Fitting a nanobody to a charged helical site

The site on this DUF3775 domain-containing protein from Pseudomonas posed a mixed chemical problem. Its helices and loops set arginines, lysines and acidic residues beside hydrophobic side chains, so a binder had to cover nonpolar surface without burying charges unpaired. All structures and effects on binding described here came from a structure prediction model, not from experiments.

Target sequence: MKHLTVEKAKQLADLAEERHAEYRKRHPGGIVGSGDLKALILERESLEATAFRDAVKNLSEEESRDAVALMYVGRGDYMEGDYSPSTVQETFDGHVKTFSKDSKAELTGILLSKTAVMHRYLDDGIKRVKPTLK

Starting nanobody: QVQLVESGGGLVQAGGSLRLSCAASGSELSNFEVGWYRQAPGKQRELVAAIFGWGFVHYADSVKGRFTLSRDNAKNTVYLQMNSLKPEDTAVYYCNVDDYDSYWGQGTQVTVSS

Computed backbone of the complex, before any changes:
């Protein structure tokens, strides 16, 4: 991660967790069923969801690109279980390259679109990337 | 549980076309990121194209203008139309769905001969 610091990535992960925890309180049976995006659009946005969106919007374009790459490392886009530092670094750099021409608005949209899983992907991404930052 | 079935791969001459399909069961694709990835021998798996919940489609630079990703929600299927194929497009192509977990298909081989 060249632009997004571990500290800022952790702040995003904490905000994503708070958003997820608040959402779970309102929907104890899990994510709203078919048409989840439609239901989310009609539902009033919580203070926690607003806090996460504002934090994402306040990222620079390069920080947003790092956050997208971090998220996909957290998803385990390589085969699960191979989190060696060299594999993680290659995967992270590959995602940064993949999204190198996306606008700030497009990167923001990607980061905000992962309502159900963002907290987990950011947490796992940070755990995987930290050993590569010597 | 989500199951993905890729189809439409095969052998084609350079300059030809193929249409890949990814049909899902156990999940509605309409609200989730759906992507096509490819892996050539000895290379890391790379994103080819992905469609996101609000309709934005991202294409890798190497395929932009040649490949078109579309979603048919009524059939719960995502299509990758591949035109002007080149030998460097030779790979196993994988479908990915990102709902409450990340799900991958078994892959379909695309071979482009010169």
């Amino acid at each position: 991660m060249k632009h997004l610091t571990v500290e800022k990535a952790k702040q995003l992960a904490d905000l994503a967790e708070e958003r997820h925890a608040e959402y779970r309180k309102r929907h104890p049976g899990g994510i709203v069923g078919s048409g989840d995006l439609k239901a989310l659009i009609l539902e009033r946005e919580s203070l926690e969801a607003t806090a996460f969106r504002d934090a994402v919007k306040n990222l620079s374009e390069e920080e947003s690109r790092d956050a997208v790459a971090l998220m996909y490392v957290g998803r385990g886009d390589y085969m699960e279980g191979d989190y060696s530092p060299s594999t993680v670094q290659e995967t992270f750099d590959g995602h940064v390259k993949t999204f190198s021409k996306d606008s700030k608005a497009e990167l923001t949209g990607i980061l905000l679109s992962k309502t159900a899983v963002m907290h987990r992907y950011l947490d796992d991404g940070i755990k995987r990337v930290k050993p590569t930052l010597k | 549980q989500v199951q993905l079935v890729e189809s439409g791969g095969g052998l084609v001459q350079a300059g030809g076309s193929l249409r890949l399909s990814c049909a899902a069961s156990g999940s509605e694709l309409s609200n989730f990121e759906v992507g096509w990835y490819r892996q050539a021998p000895g290379k890391q798996r790379e994103l080819v194209a992905a469609i996101f919940g609000w309709g934005f489609v991202h294409y890798a630079d190497s395929v932009k203008g040649r490949f078109t990703l579309s979603r048919d929600n009524a059939k719960n299927t995502v299509y990758l139309q591949m035109n002007s194929l080149k030998p460097e497009d030779t790979a196993v192509y994988y479908c990915n769905v990102d709902d409450y977990d990340s799900y991958w298909g078994q892959g379909t081989q695309v071979t482009v001969s010169s």

Residues were numbered sequentially along each chain, not by an antibody scheme. Each step edited the best design so far and was judged against it.

Step 1 was Asn31Tyr/Glu33Ser/Gly53Ser. In CDR1, Asn31 grazed target Leu37, while Glu33 hydrogen-bonded to target Tyr72 and formed salt bridges with Arg75 and Lys114. Gly53 in CDR2 had no steady partner. Predicted affinity fell sharply, and the edits were dropped. The variant could not be placed reliably, perhaps because serine could not balance the two positive charges.

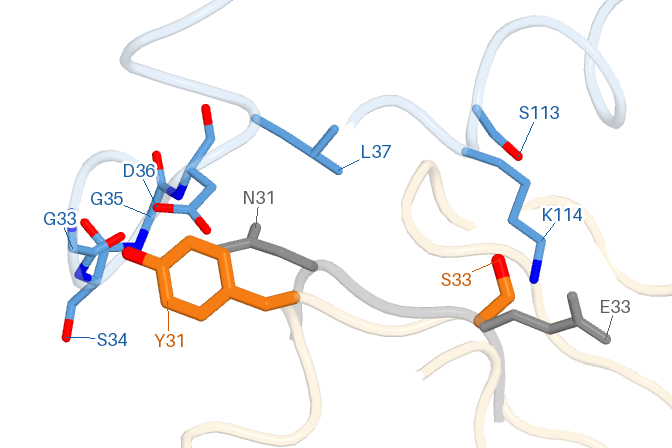
Asn31Tyr/Glu33Ser overlaid on the earlier pose near target Leu37 and Lys114, with old side chains gray, new ones orange and target residues blue. Here and below, any dashes link polar atoms that lie close in one sampled model; a bond that most other predictions lack is treated as absent in the text.

Step 2 was Glu28Gln/His58Tyr/Tyr100Met. Glu28 in CDR1 brushed target Ser34 and Gly35. His58 in CDR2 lay against target Thr98 and Phe99, hydrogen-bonding to Asp102 and the Thr98 backbone, and Tyr100 in CDR3 rested on target Ile31 and Ala116. The predicted effect was strongly negative. No dependable binding mode emerged; tyrosine may have been too long to reproduce the histidine's hydrogen bonds.

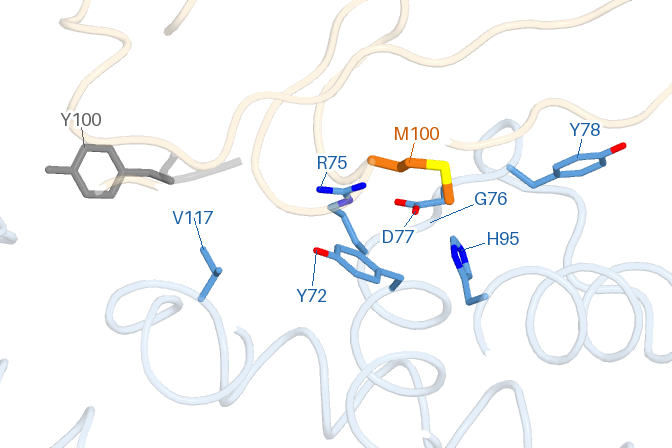
Tyr100Met overlaid on the earlier pose, with target Tyr72, Arg75 and Tyr78.

Step 3, Glu33Asp/Gly53Ile/His58Asn, altered the glutamate bridging target Arg75 and Lys114, the partnerless glycine and the histidine on target Phe99. Predicted binding was far weaker. The pose was uncertain, but the shorter side chains at 33 and 58 plausibly fell short of their partners.

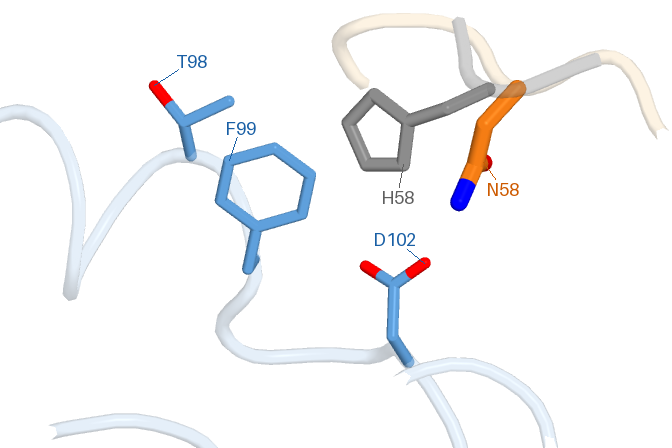
His58Asn overlaid on the earlier pose beside target Thr98, Phe99 and Asp102.

Step 4, Asn31Asp/Phe56Tyr/His58Asn, changed the CDR2 ring lying on target Glu106, together with the residues touching target Leu37 and Phe99. It was predicted to be highly deleterious and yielded no trustworthy contacts. Suspicion grew that His58 mattered, although it had not been edited alone.

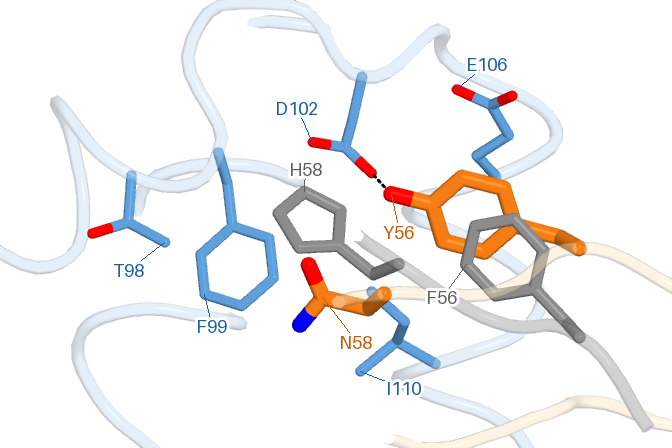
Phe56Tyr/His58Asn with target Phe99, Asp102 and Glu106.

Step 5 was Gly53Leu/Asp98Ser. Unlike the glycine, Asp98 in CDR3 was well connected, pairing with target Arg75 and Lys114 and hydrogen-bonding to Tyr121. The variant was expected to be a much weaker binder. Its placement was unresolved, and either the lost charge or crowding by leucine could have been responsible.

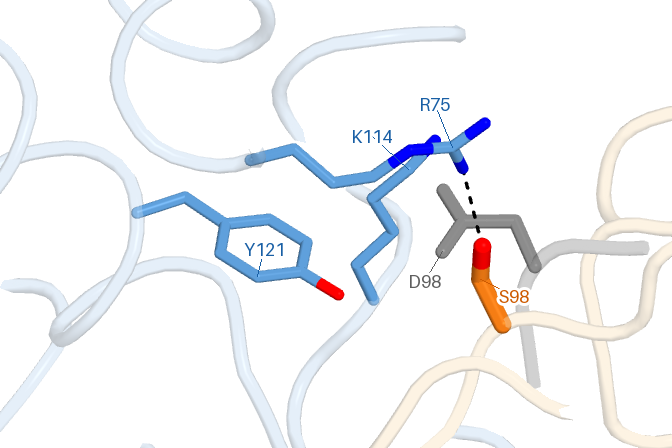
Asp98Ser with target Arg75, Lys114 and Tyr121.

Step 6 was Phe52Tyr/Gly53Ile/Asp99Ser. Phe52, beside the glycine in CDR2, pressed on target Ile110, and Asp99 in CDR3 grazed Val117. Predicted affinity fell steeply, leaving the starting design in place. No clear pose was found. Glycine permits backbone angles that isoleucine resists, so loop strain was one possible cause.

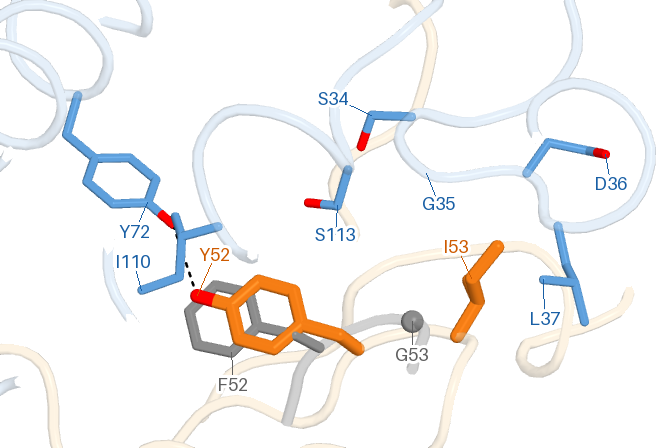
Phe52Tyr/Gly53Ile with target Leu37, Tyr72 and Ile110.

Step 7, Asn96Lys/Asp99Trp/Tyr100Met, lay entirely in CDR3. Asn96 hydrogen-bonded to target Arg75, Asp99 scarcely reached Val117, and Tyr100 covered Ile31 and Ala116. The predicted effect was positive, and all three edits were carried forward. Lys96 formed a salt bridge with target Asp77, despite lying against the like-charged Arg75. Trp99 covered target Gly33, Ser34 and Leu37, while Met100 met Ile31, Val32 and Leu37 and made a backbone hydrogen bond to Arg120. Binder Phe32 also gained contact with target Leu37. The new charge pair and wider nonpolar contact probably helped, though no single edit could be credited. Tyr100Met, also present in step 2, was evidently tolerable in this company.

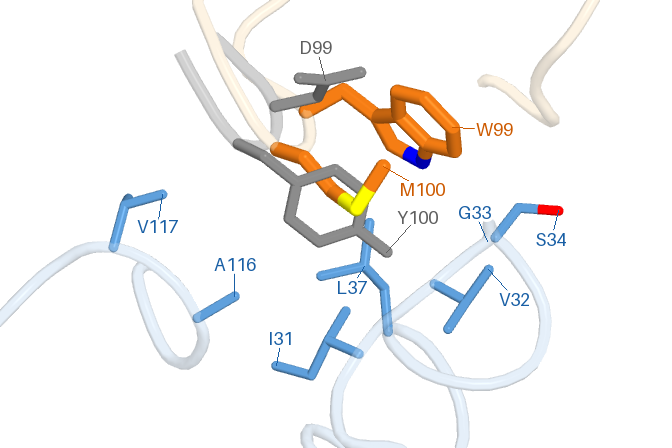
Asp99Trp/Tyr100Met with target Ile31, Val32, Ser34 and Leu37.

Step 8 was Glu28Val/Phe32Tyr/Phe52Val. Glu28 now formed a salt bridge with target Lys38, Phe32 in CDR1 leaned on Leu37 and Ile41, and Phe52 covered Ile110. Predicted binding was much weaker. The complex was poorly defined; valine may have left a gap over target Ile110, compounding the lost charge pair.

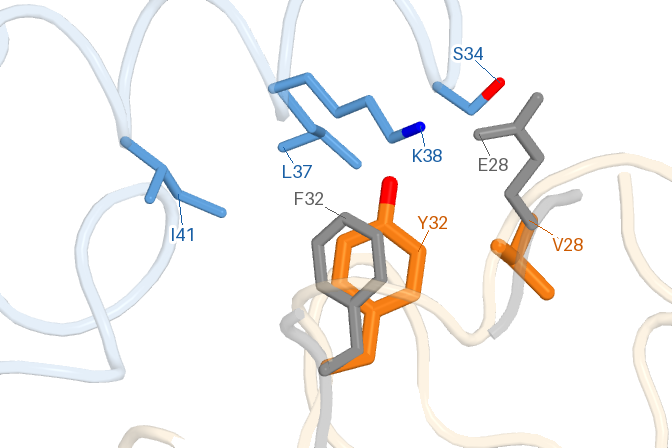
Glu28Val/Phe32Tyr overlaid on the earlier pose near target Leu37, Lys38 and Ile41.

Step 9, Glu33Leu/Phe52Met/Phe56Asn, replaced the acid facing target Arg75 and Lys114 and the rings on Ile110 and Glu106. The combination was predicted to be severely deleterious, with no credible pose. Like serine earlier, leucine offered those basic residues no countercharge, a likely contributor.

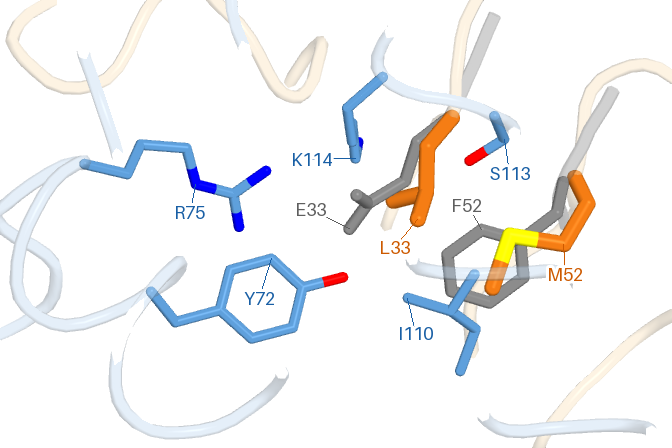
Glu33Leu/Phe52Met overlaid on the earlier pose near target Arg75, Ile110 and Lys114.

Step 10 was Glu28Asp/Trp54Ile. Glu28 paired with target Lys38, and Trp54 in CDR2 spread across Gly109, Ile110 and Ser113. Predicted affinity fell a long way. Asp28 touched target Ser34 but made no salt bridge, and Ile54 found no steady partner. Binder Phe56 gained contact with target Ile110, while framework Tyr37 lost target Tyr78. A helical glycine leaves a shallow hollow, which probably suited a flat indole better than a short, branched side chain.

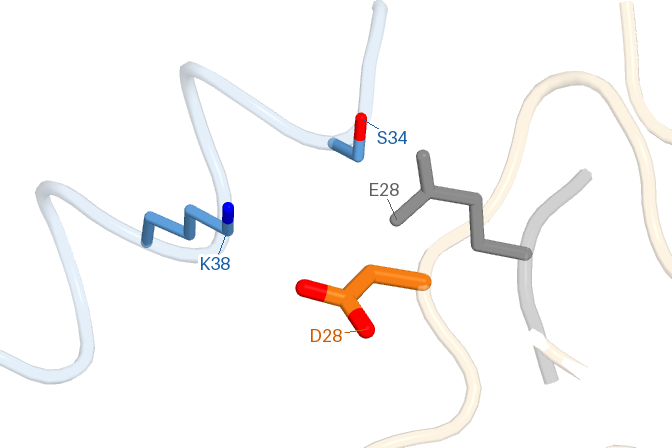
Glu28Asp with target Ser34 and Lys38.

Step 11 was Phe32His/Trp99Ile. Phe32 rested on target Leu37 and Ile41, and Trp99 on Gly33, Ser34 and Leu37. Predicted affinity rose, and this became the best design so far. His32 lay against target Ile31, while Ile99 only skimmed Ile31 and Val117. These sparser contacts did not explain the gain.

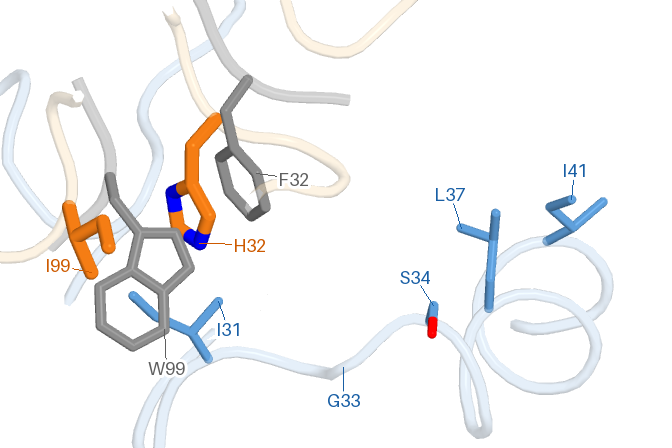
Phe32His/Trp99Ile with target Ile31, Leu37 and Ile41.

Step 12 was Phe56Leu/Asp98Val/Ser102Asn. Phe56 covered target Glu106 and Ile110, Asp98 held Arg75, Lys114 and Tyr121, and Ser102 in CDR3 grazed Arg75. A much weaker binder was expected. No firm pose emerged, and the missing carboxylate at 98 was a likely cause, as in step 5.

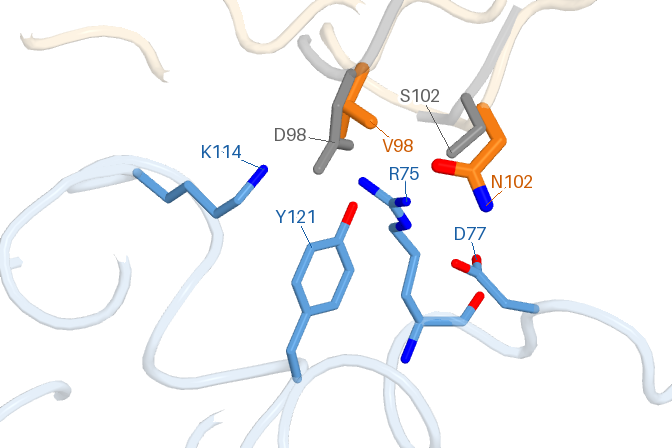
Asp98Val/Ser102Asn overlaid on the earlier pose near target Arg75, Lys114 and Tyr121.

Step 13, Phe56Tyr/Lys96Phe, changed the ring on target Glu106 and Ile110 and the lysine beside Asp77 and Arg75. Predicted binding was weaker. Tyr56 kept target Glu106 and hydrogen-bonded to Asp102 but left Ile110, and Phe96 hardly reached Arg75. Framework Tyr37, Gln44 and Arg45 gained contacts with target Asp77, Glu90 and Tyr78, respectively, while binder Glu28 lost a hydrogen bond to the target Ser34 backbone and His32 lost Ile31. The lysine's salt bridge may have been worth more than relief from charge repulsion.

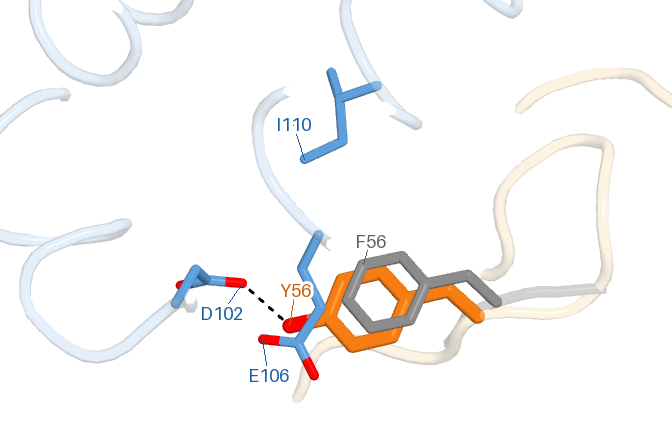
Phe56Tyr with target Asp102, Glu106 and Ile110.

Step 14 was Glu28Thr/Ser30Lys/Asp98Ile. Glu28 hydrogen-bonded to target Ser34, which Ser30 in CDR1 lightly touched, and Asp98 bridged target Arg75 and Lys114. The predicted effect was negative and large. New contacts could not be assigned, but nonpolar isoleucine presumably left those charges less well compensated.

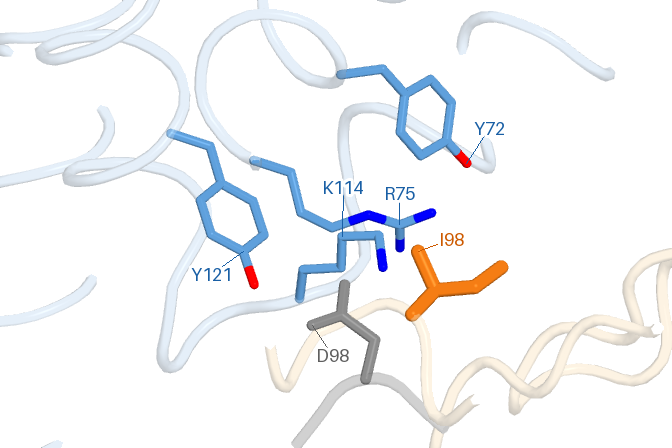
Asp98Ile overlaid on the earlier pose near target Tyr72, Arg75 and Lys114.

Step 15, Ser30Asp/Asp98Phe/Ser102Gly, replaced the same bridging aspartate and the serines brushing target Ser34 and Arg75. Predicted affinity fell heavily, and the binding geometry was doubtful. Aromatic rings can stack against cations, but here that apparently could not substitute for salt bridges.

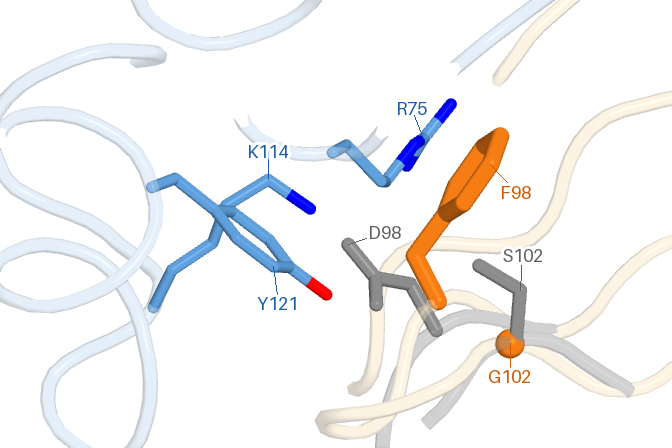
Asp98Phe/Ser102Gly overlaid on the earlier pose near target Arg75, Lys114 and Tyr121.

Step 16 was Glu33Asp/Met100Arg. Glu33 engaged target Tyr72, Arg75 and Lys114, and Met100 contacted Ile31 and Arg120. The pair was predicted to be strongly deleterious and gave no reliable pose. Aspartate may have lacked reach, while arginine may have been repelled by target Arg120.

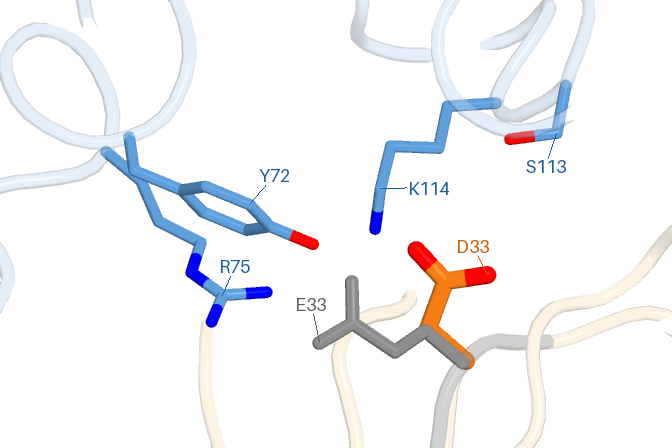
Glu33Asp overlaid on the earlier pose near target Tyr72, Arg75 and Lys114.

Step 17 was Asn31Ser/Ile99Val/Asp101Ser. Asn31 grazed target Val32 and Leu37, Ile99 skimmed Ile31 and Val117, and Asp101 in CDR3 brushed Arg120. Predicted binding was far weaker, with no convincing placement. Such light contacts did not account for the loss, which may have reflected altered loop shape.

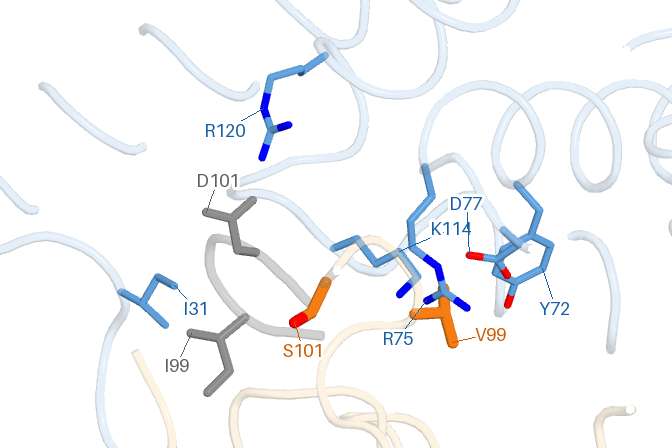
Ile99Val/Asp101Ser overlaid on the earlier pose, with target Ile31, Arg75 and Arg120.

The best design overall came from step 11 and carried Phe32His/Asn96Lys/Asp99Ile/Tyr100Met relative to the start. It was expected to be a much stronger binder than the starting nanobody, although its interface was modelled with only moderate confidence.

Final sequence: QVQLVESGGGLVQAGGSLRLSCAASGSELSNHEVGWYRQAPGKQRELVAAIFGWGFVHYADSVKGRFTLSRDNAKNTVYLQMNSLKPEDTAVYYCKVDIMDSYWGQGTQVTVSS

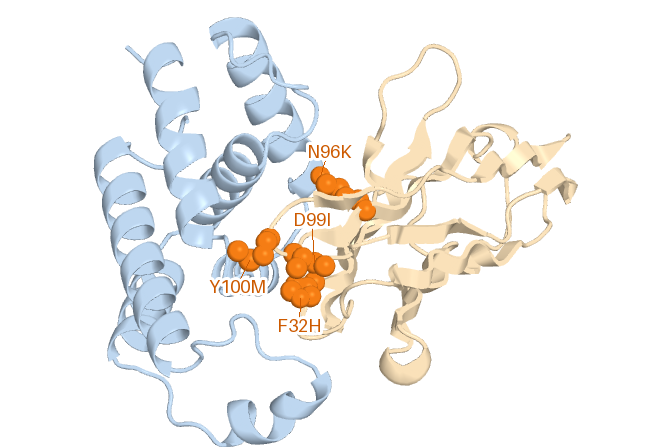
The final complex, with the target pale blue, the binder pale orange and side chains that differ from the start as orange spheres.

The predictions favored a binder that met target Arg75 and Lys114 with two acids, Glu33 and Asp98. They also favored aromatic Phe52, Trp54 and Phe56 around target Ile110, and His58 against target Phe99 and Asp102. The framework added support, with Tyr37 on target Arg75 and Tyr78, and Asp61 paired with target Lys101. The preferred design further offered Lys96 to target Asp77 and gathered His32, Ile99 and Met100 near target Ile31.

The predictions argued against removing either central acid, shortening Glu33, shrinking the CDR2 rings, replacing His58 or enlarging Gly53. Because every step combined edits, these preferences remained inferences from groups of changes, best supported at positions 33 and 98, where varied replacements all accompanied large losses in predicted affinity.